Substitutions in a minibinder against a Microbulbifer acetyltransferase domain

The target, an acetyltransferase (GNAT) domain-containing protein from Microbulbifer: MIRRLITSDAERLQRLWMDTFSQAHPSLPLCYWRARLPDLHRCWGEETVLVYCSGGTDRADGMIATSKGGELTCLFVARALQGTGAGSDLLSGVLGTQPWLSVCVLEENLGARYFFQRHGFREHERRYCPVARQDQLLMHRAGRRSNLRTRA

The starting design, an 85-residue minibinder: MSKVERVEEKAKEILKTVGENEELKSFLRVIITQAREFVEFYGDEGSDEEFKEFVIPMAEFNLKQTEDPKVKERKIALLEEALKD

Here is the predicted structure of the unmutated complex.
């Protein structure tokens, strides 16, 4: 169900990433996402990279990547699996060791914004992205912020 | 000659030098697969720098998963040779 990334996942994950991100962002053309494939490729080297495999298969149907600093740099699942809990399973796979996470989401990606909100993330900051012609939202998951600031 | 044809031609020559080492052959397949994927996403319009930036990341991931330093050194040399103009 959940496993570590292997090199043979790249071909399918690249196609799924293109498909899911272009579908989630109707205002951005396919060429915008082709130019961002290097963002996915940088995720290969992140501190934690987990893959979702459906139905007892070894086929990669989703991916999550988190950096050493607690940034969720990538999360997507095949469109057929959206709404089935696959994204929640991937997120649960990293929250056990990284309870505090941040994520950046473009304003128009309503599905991702709702998904993260229901998992305890809240908007912290907005910044206009001229290339995407919309706001980028920085969202943080609630939890203990700093060892120096203790909350009961 | 297209970027993918050049890489495939070089990979065939390199395969003659690695013999039956399955780990090195699998590594070369990673390079070839990414080269083919580049053409699927960009056609023939991408630059040589964009091509290398597309192919190298998964090769680097494979290198990070390689425990034997002698095998890692051989993979680095193979990657450099496969991508050389």
């Amino acid at each position: 169900m959940i496993r570590r990334l292997i090199t043979s996942d790249a071909e399918r994950l690249q196609r799924l990433w293109m498909d899911t991100f272009s579908q989630a962002h109707p205002s951005l053309p396919l060429c915008y996402w082709r130019a961002r494939l290097p963002d996915l490729h940088r995720c290969w080297g992140e501190e934690t990279v987990l893959v979702y495999c459906s139905g007892g298969t070894d086929r990669a149907d989703g991916m999550i990547a988190t950096s050493k600093g607690g940034e969720l740099t990538c999360l997507f699942v095949a469109r057929a699996l959206q709404g089935t809990g696959a994204g929640s399973d991937l997120l649960s796979g990293v929250l056990g060791t990284q309870p505090w996470l941040s994520v950046c989401v473009l304003e128009e990606n309503l599905g991702a914004r709702y998904f993260f909100q229901r998992h305890g993330f809240r908007e912290h900051e907005r910044r206009y992205c001229p290339v995407a012609r919309q706001d980028q939202l920085l969202m943080h998951r609630a939890g203990r912020r700093s060892n120096l600031r203790t909350r009961a | 000659m297209s970027k993918v044809e050049r890489v495939e031609e070089k990979a065939k020559e390199i395969l003659k030098t690695v013999g039956e080492n399955e780990e090195l052959k699998s590594f070369l397949r990673v390079i070839i697969t990414q080269a083919r994927e580049f053409v699927e996403f960009y056609g023939d319009e991408g630059s040589d720098e964009e091509f290398k930036e597309f192919v190298i990341p998964m090769a680097e991931f494979n290198l990070k998963q390689t425990e034997d330093p002698k095998v890692k050194e051989r993979k680095i040399a193979l990657l450099e040779e496969a991508l050389k103009d």

The site is mostly helical, comprising the target's Thr7, Ala10, Glu11, Gln14, Arg15, Met18, Arg34, Leu37, His41, Trp44 and Gly45, with Leu5 and Ile6 in a loop. The binder meets it with its second and third helices. All structures and effects on binding here are computed, not measured. Each trial alters the current lead, at first the starting design, and is compared with it.

How would Phe61→Leu change the binder's engagement with the target? Phe61, on helix 3, lies against the target's Leu5, Ile6, Thr7 and Trp44. The substitution weakens predicted engagement and is not kept. Leucine reaches Leu5 and Thr7 but loses Ile6 and Trp44, and that reduced coverage probably outweighs a new hydrogen bond from the binder's Gln65 to the target's Leu5 backbone.

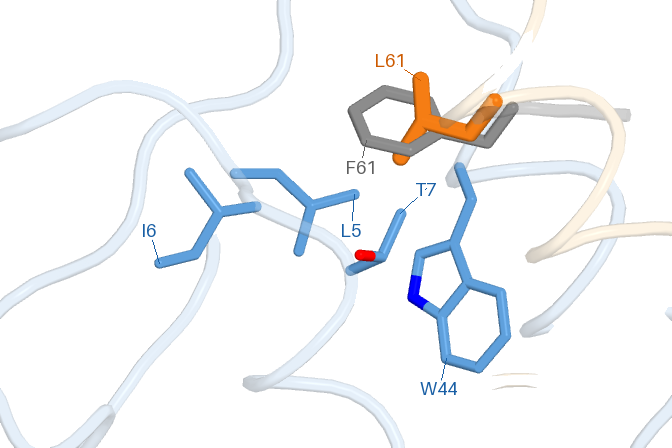
Phe61→Leu beside target Leu5, Ile6, Thr7 and Trp44, with the old side chain gray, the new one orange and target residues blue. Only one of the repeated predictions is pictured each time, with dashes for its possible hydrogen bonds; the text counts only contacts that most of the models share.

Would Met58→Ser with Phe61→Trp compromise the binder's hold? Met58 touches the target's Thr7, Ala10 and Trp44, next to the patch under Phe61. Yes, the predicted hold suffers greatly, and no reliable binding arrangement emerges. Serine may leave a nonpolar surface uncovered, or tryptophan may crowd it.

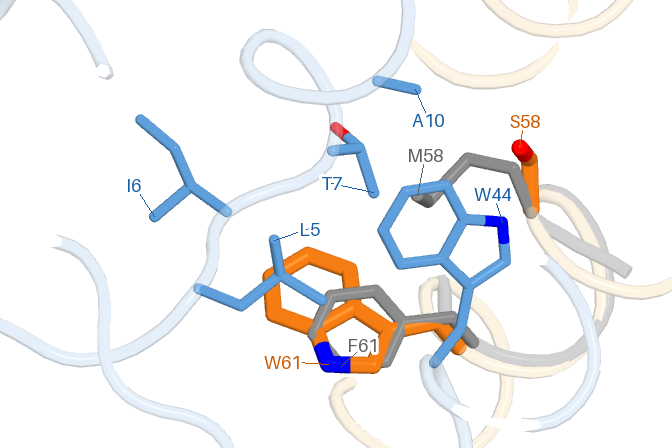
Met58→Ser and Phe61→Trp overlaid on the earlier pose, with target Leu5, Ile6, Thr7, Ala10 and Trp44.

What is the verdict on Val30→Ser with Asn62→Gln: help, hindrance or neither? Both face the target's Thr7, Val30 grazing it from helix 2 and Asn62 resting against it from helix 3. The pair is a major predicted hindrance, leaving the binder's placement uncertain. Perhaps the space around Thr7 suits neither a more polar residue at 30 nor a longer one at 62.

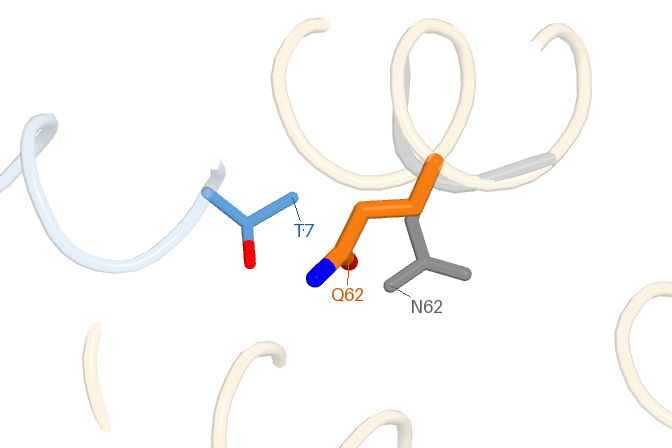
Asn62→Gln overlaid on the earlier pose, with target Thr7.

What would Phe41→Met with Tyr42→Leu do to engagement? On helix 2, Phe41 covers the target's Gln14, Arg15, Met18 and Leu37 and makes a backbone hydrogen bond with Arg34. Tyr42 touches the target's Arg34 and Leu37 and hydrogen-bonds to the Arg34 backbone. Predicted engagement weakens sharply, with no dependable model of the complex. Losing both broad rings and the tyrosine hydroxyl is a plausible cause.

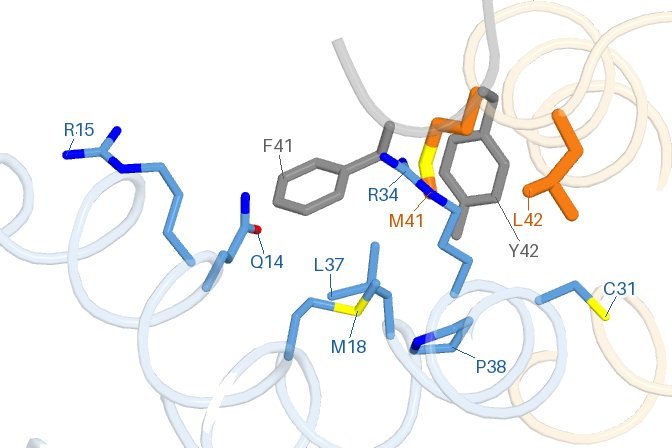
Phe41→Met and Tyr42→Leu near target Gln14, Arg15, Met18, Arg34 and Leu37.

Would Phe61→Arg with Asn62→Gln loosen the hold? These neighbours share the target's Thr7, and Phe61 also meets Leu5, Ile6 and Trp44. Yes, severely, according to a prediction that cannot place the binder with confidence. A charge may be unwelcome on this largely nonpolar patch, though Gln62 has appeared in a similar setback and could be responsible.

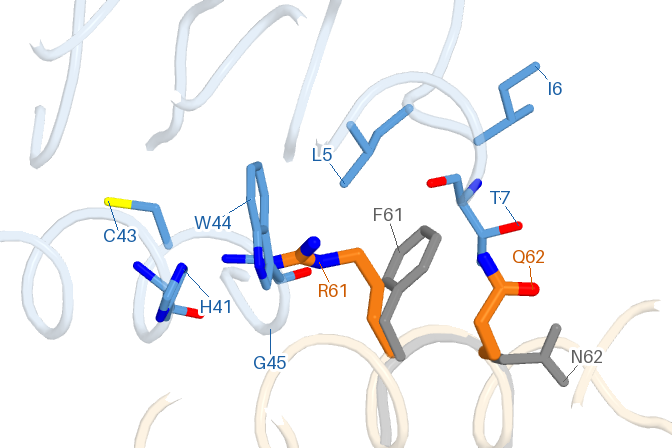
Phe61→Arg and Asn62→Gln overlaid on the earlier pose, near target Leu5, Ile6, Thr7 and Trp44.

Is Val4→Ala a help, a hindrance or neither? Val4 sits on helix 1 and makes no consistent contact with the target. It is a predicted help, and the variant becomes the current lead. Ala4 is also out of contact, and the binder's Tyr42 even loses the target's Leu37, so the contacts do not explain the gain. Alanine's preference for helices might contribute.

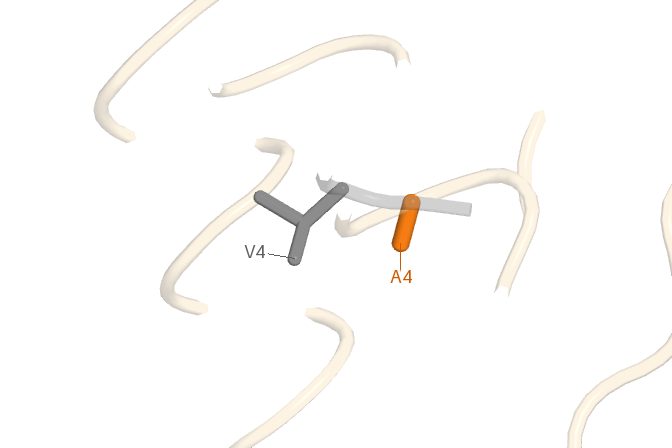
Val4→Ala, with no target residue near enough to draw.

How would Glu40→Leu with Lys64→Ile change engagement? Glu40 on helix 2 brushes the target's Arg15, and Lys64 on helix 3 brushes Gly45. Computed engagement falls steeply, and the binder finds no convincing position. Such light contacts explain little, but both substitutions replace a charge with a greasy side chain at the rim, and leucine cannot complement Arg15's positive charge.

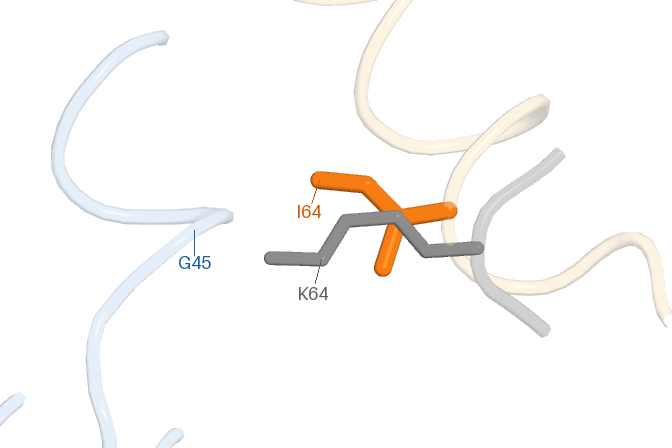
Lys64→Ile beside target Gly45.

Would Gln34→Arg, Glu40→Gln and Phe54→Ala together compromise the hold? Gln34 on helix 2 hydrogen-bonds to the target's Gln14, Glu40 skims Arg15, and Phe54 on helix 3 touches Gln14 and His41. Yes, the modelled hold is far poorer, with no trustworthy arrangement. Removing the ring may leave a hollow, while the other substitutions make the binder more positive near the target's Arg15.

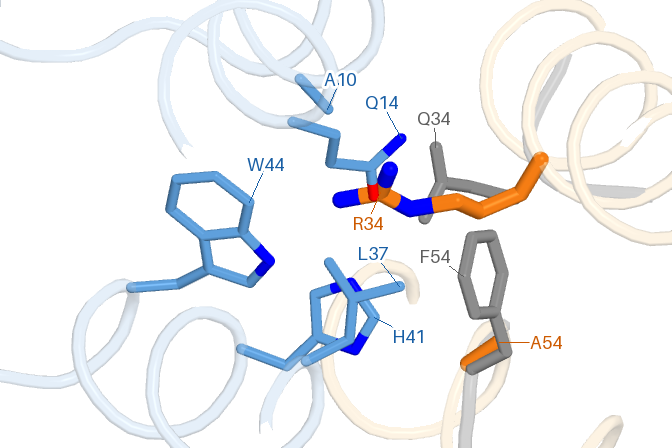
Gln34→Arg and Phe54→Ala overlaid on the earlier pose, near target Gln14, Leu37 and His41.

What is the verdict on Leu28→Val, Pro57→Ser and Met58→Val? Leu28 on helix 2 has no regular target contact, Pro57 on helix 3 meets the target's His41, and Met58 spans Thr7, Ala10 and Trp44. The set is a large predicted hindrance and leaves the binding geometry unresolved. Shortening Leu28 could disturb the binder's own packing, but no single substitution can be blamed.

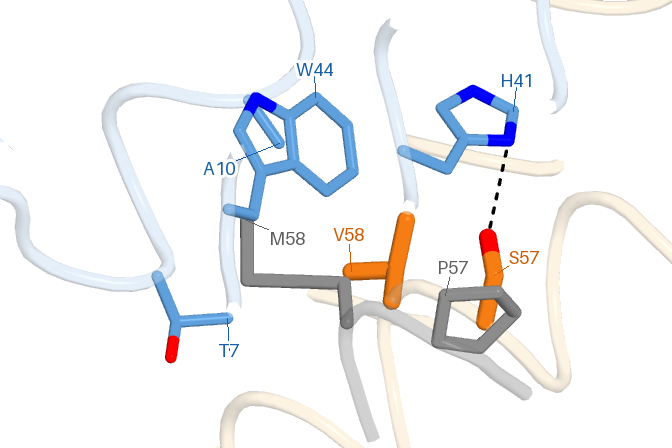
Pro57→Ser and Met58→Val with target Thr7, Ala10, His41 and Trp44.

How would Glu37→Leu, Met58→Val and Phe61→Leu alter engagement? Glu37 on helix 2 forms a salt bridge with the target's Arg15 but also presses against the like-charged Glu11. Met58 and Phe61 cover the target surface around Thr7 and Trp44. Predicted engagement strengthens greatly, and all three substitutions enter the current lead.

The binder's new Leu37 lies along the target's Glu11, Gln14 and Arg15, while its Glu40 takes up a salt bridge with Arg15. Val58 touches the target's Ala10 and Trp44, and Leu61 touches Leu5, Thr7 and, this time, Trp44. The target's Thr7 gains contact with Val30 and a backbone hydrogen bond with Asn62. Relief of charge repulsion is an attractive explanation, though it is not tested alone. Val58 and Leu61 both appeared in poorer designs, so their value may depend on their neighbours.

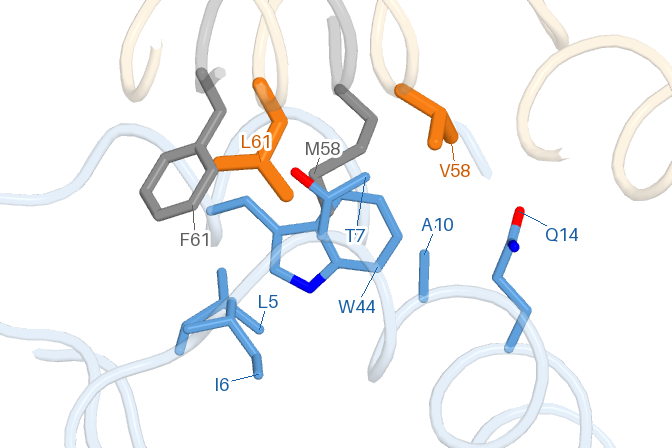
Met58→Val and Phe61→Leu near target Leu5, Thr7, Ala10 and Trp44.

Would Phe41→Leu, Glu45→Gln and Phe54→Leu weaken the hold? Phe41 spans the target's Gln14, Arg15, Met18, Arg34 and Leu37. Glu45, in a binder loop, forms a salt bridge with Arg34, and Phe54 touches the target's Leu37 and His41. Yes, the expected hold is much weaker. Leu41 retains only Met18 and the backbone bond with Arg34, Gln45 loses the salt bridge, and Leu54 merely skims the target. Lost packing and lost charge pairing may both matter.

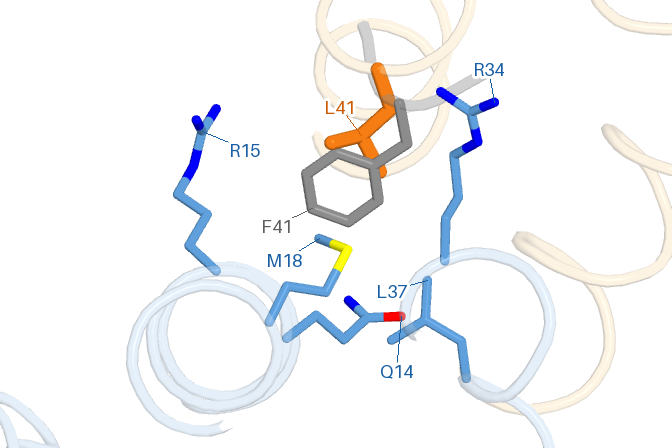
Phe41→Leu with target Gln14, Arg15, Met18, Arg34 and Leu37.

Is the binder's Leu37→Phe a help, a hindrance or neither? This leucine rests on the target's Glu11, Gln14 and Arg15. The substitution is a serious predicted hindrance. The new ring leaves Glu11 and lies on the target's Gln14, Arg15, Met18 and Leu37, while the binder's Phe41 loses all of those except Met18. The two rings apparently compete for one surface.

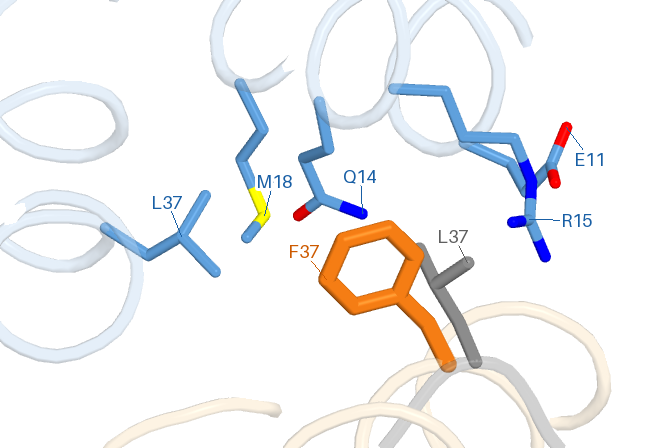
Binder Leu37→Phe with target Glu11, Gln14, Arg15, Met18 and Leu37.

How would Tyr42→His, Val58→Arg and Gln65→His change engagement? Tyr42 touches the target's Arg34 and hydrogen-bonds to its backbone, Val58 meets Ala10 and Trp44, and Gln65 on helix 3 hydrogen-bonds to Leu5 and Thr7. Predicted engagement is about unchanged, and the current lead stays. The binder adopts a different pose, however: His42 has no lasting contact, Arg58 meets the target's Pro26, and His65 meets its Leu28, Pro29 and Tyr32. The tie therefore does not show that the original site tolerates these residues.

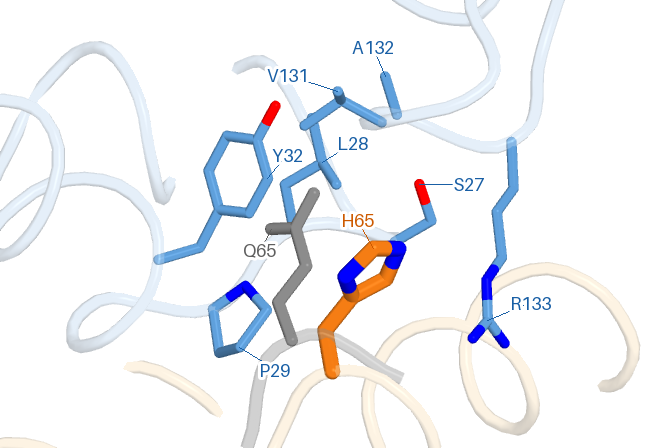
Gln65→His with the old binder overlaid on the new pose, near target Leu28, Pro29 and Tyr32.

Would Pro57→Ala with Asn62→Ala compromise the hold? Pro57 touches the target's His41, and Asn62 touches Thr7 and shares a backbone hydrogen bond with it. That is unlikely: the hold is predicted to tighten, and both alanines join the current lead. They preserve those contacts, and the binder's Gln65 now also lies against the target's Ile6. Removing a proline may steady helix 3, and small side chains may let it sit closer, but the credit belongs to the pair.

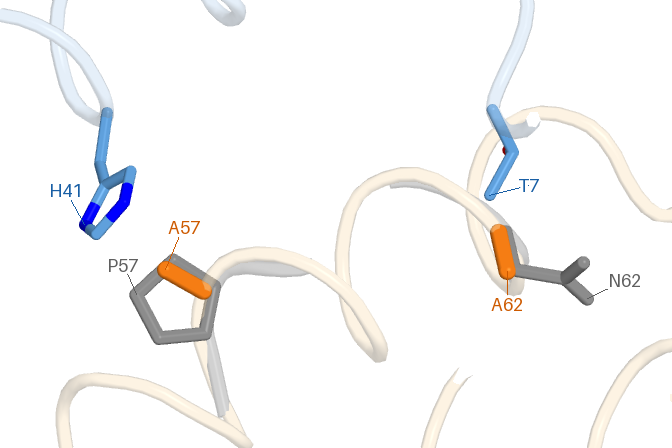
Pro57→Ala and Asn62→Ala with target His41 and Thr7.

What is the verdict on Ala62→Phe? Ala62 sits against the target's Thr7, with a backbone hydrogen bond to it. This is a large predicted hindrance. Phe62 still touches Thr7, but the bond disappears, Val58 loses the target's Ala10, and Leu61 loses its Leu5. The ring probably props helix 3 out of place, consistent with the poor results of both designs carrying the long Gln62.

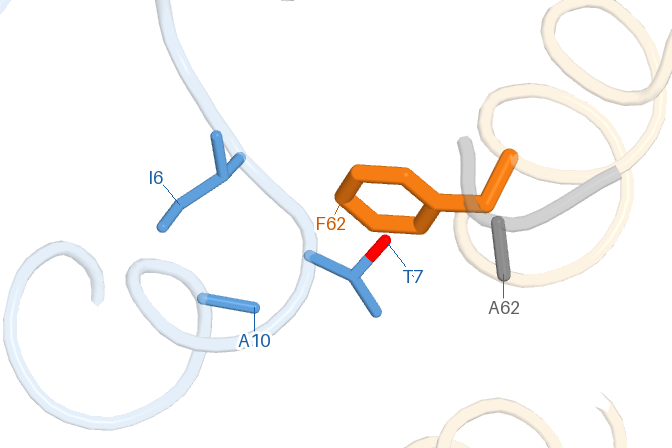
Ala62→Phe with target Ile6, Thr7 and Ala10.

What would Ala57→Thr, Lys64→Tyr and Gln65→Asn do to engagement? Ala57 meets the target's His41 and Lys64 grazes Gly45. Gln65 touches the target's Ile6 and hydrogen-bonds to Thr7 and the backbone at Leu5 and Thr7. Modelled engagement drops heavily. Thr57 adds a hydrogen bond to His41, but Tyr64 has no steady partner, Asn65 only brushes Thr7, and Ala62 loses its backbone bond. Asparagine may be too short for glutamine's hydrogen bonds, though its effect is not isolated.

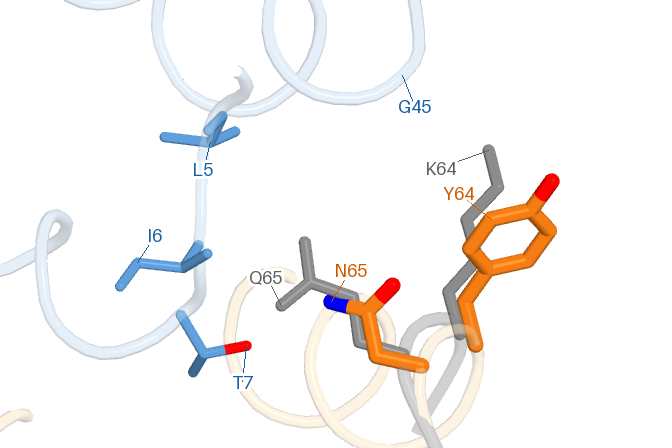
Lys64→Tyr and Gln65→Asn with target Leu5, Ile6, Thr7 and Gly45.

Would Phe41→Asn loosen the hold? The ring covers the target's Gln14, Arg15, Met18 and Leu37, alongside a backbone hydrogen bond with Arg34. Yes, the predicted hold loosens greatly. Asn41 touches only Met18 and Arg34, hydrogen-bonding to the latter, and the binder's Glu45 loses its salt bridge. A small polar group seemingly cannot replace the broad ring, which fits the poor designs with methionine or leucine here.

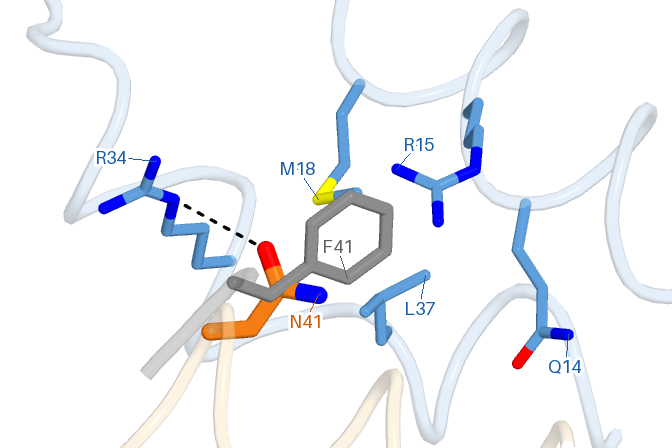
Phe41→Asn with target Gln14, Arg15, Met18, Arg34 and Leu37.

Is Gln34→Glu with Lys84→Ser a help, a hindrance or neither? Gln34 hydrogen-bonds to the target's Gln14, while Lys84, in the binder's tail, has no consistent contact. The pair is a predicted hindrance and is not kept. Glu34 retains the bond and Ser84 stays out of contact, so the contacts offer no explanation. Added negative charge near the target's Glu11 is one possibility.

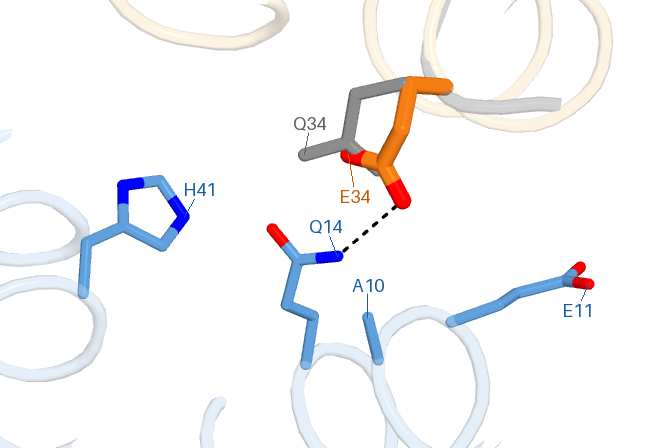
Gln34→Glu with target Ala10, Glu11, Gln14 and His41.

The best design overall carries Val4→Ala, Glu37→Leu, Pro57→Ala, Met58→Val, Phe61→Leu and Asn62→Ala. It is predicted to bind far better than the start, with a confidently modelled interface.

Its sequence: MSKAERVEEKAKEILKTVGENEELKSFLRVIITQARLFVEFYGDEGSDEEFKEFVIAVAELALKQTEDPKVKERKIALLEEALKD

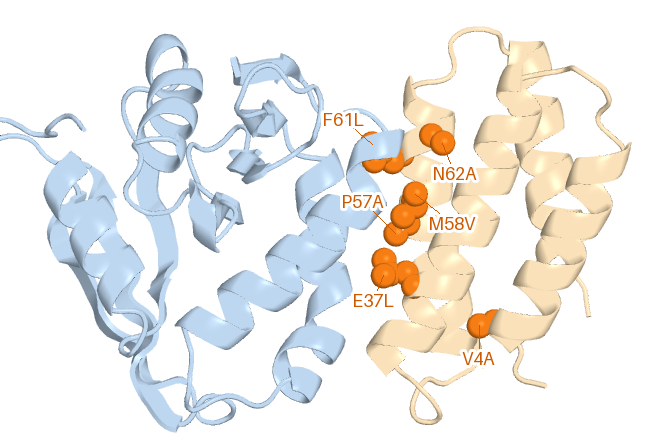
The whole final complex, with the target pale blue, the binder pale orange and side chains that differ from the start as orange spheres.

What does this target want from a binder? On helix 2, the predictions favor an aromatic ring at 41 over the target's Gln14, Arg15, Met18 and Leu37, and a medium nonpolar side chain at 37 that leaves the ring room. The favored design also keeps Val30 against the target's Thr7, Thr33 against Glu11, and Gln34 and Tyr42 hydrogen-bonded to Gln14 and Arg34 respectively. Its Glu40 and Glu45 pair with the target's Arg15 and Arg34.

On helix 3, the predictions favor Phe54 and a small residue at 57 beside the target's His41, valine at 58 and leucine at 61 around Trp44, alanine at 62 against Thr7, and a glutamine at 65 that reaches the backbone near Leu5. Most of these were tested only in combination. The clearest things to avoid are a large ring at 37 or 62 and loss of the ring at 41. More tentatively, the predictions disfavor negative charge beside the target's Glu11 and removal of the acidic residues facing its arginines.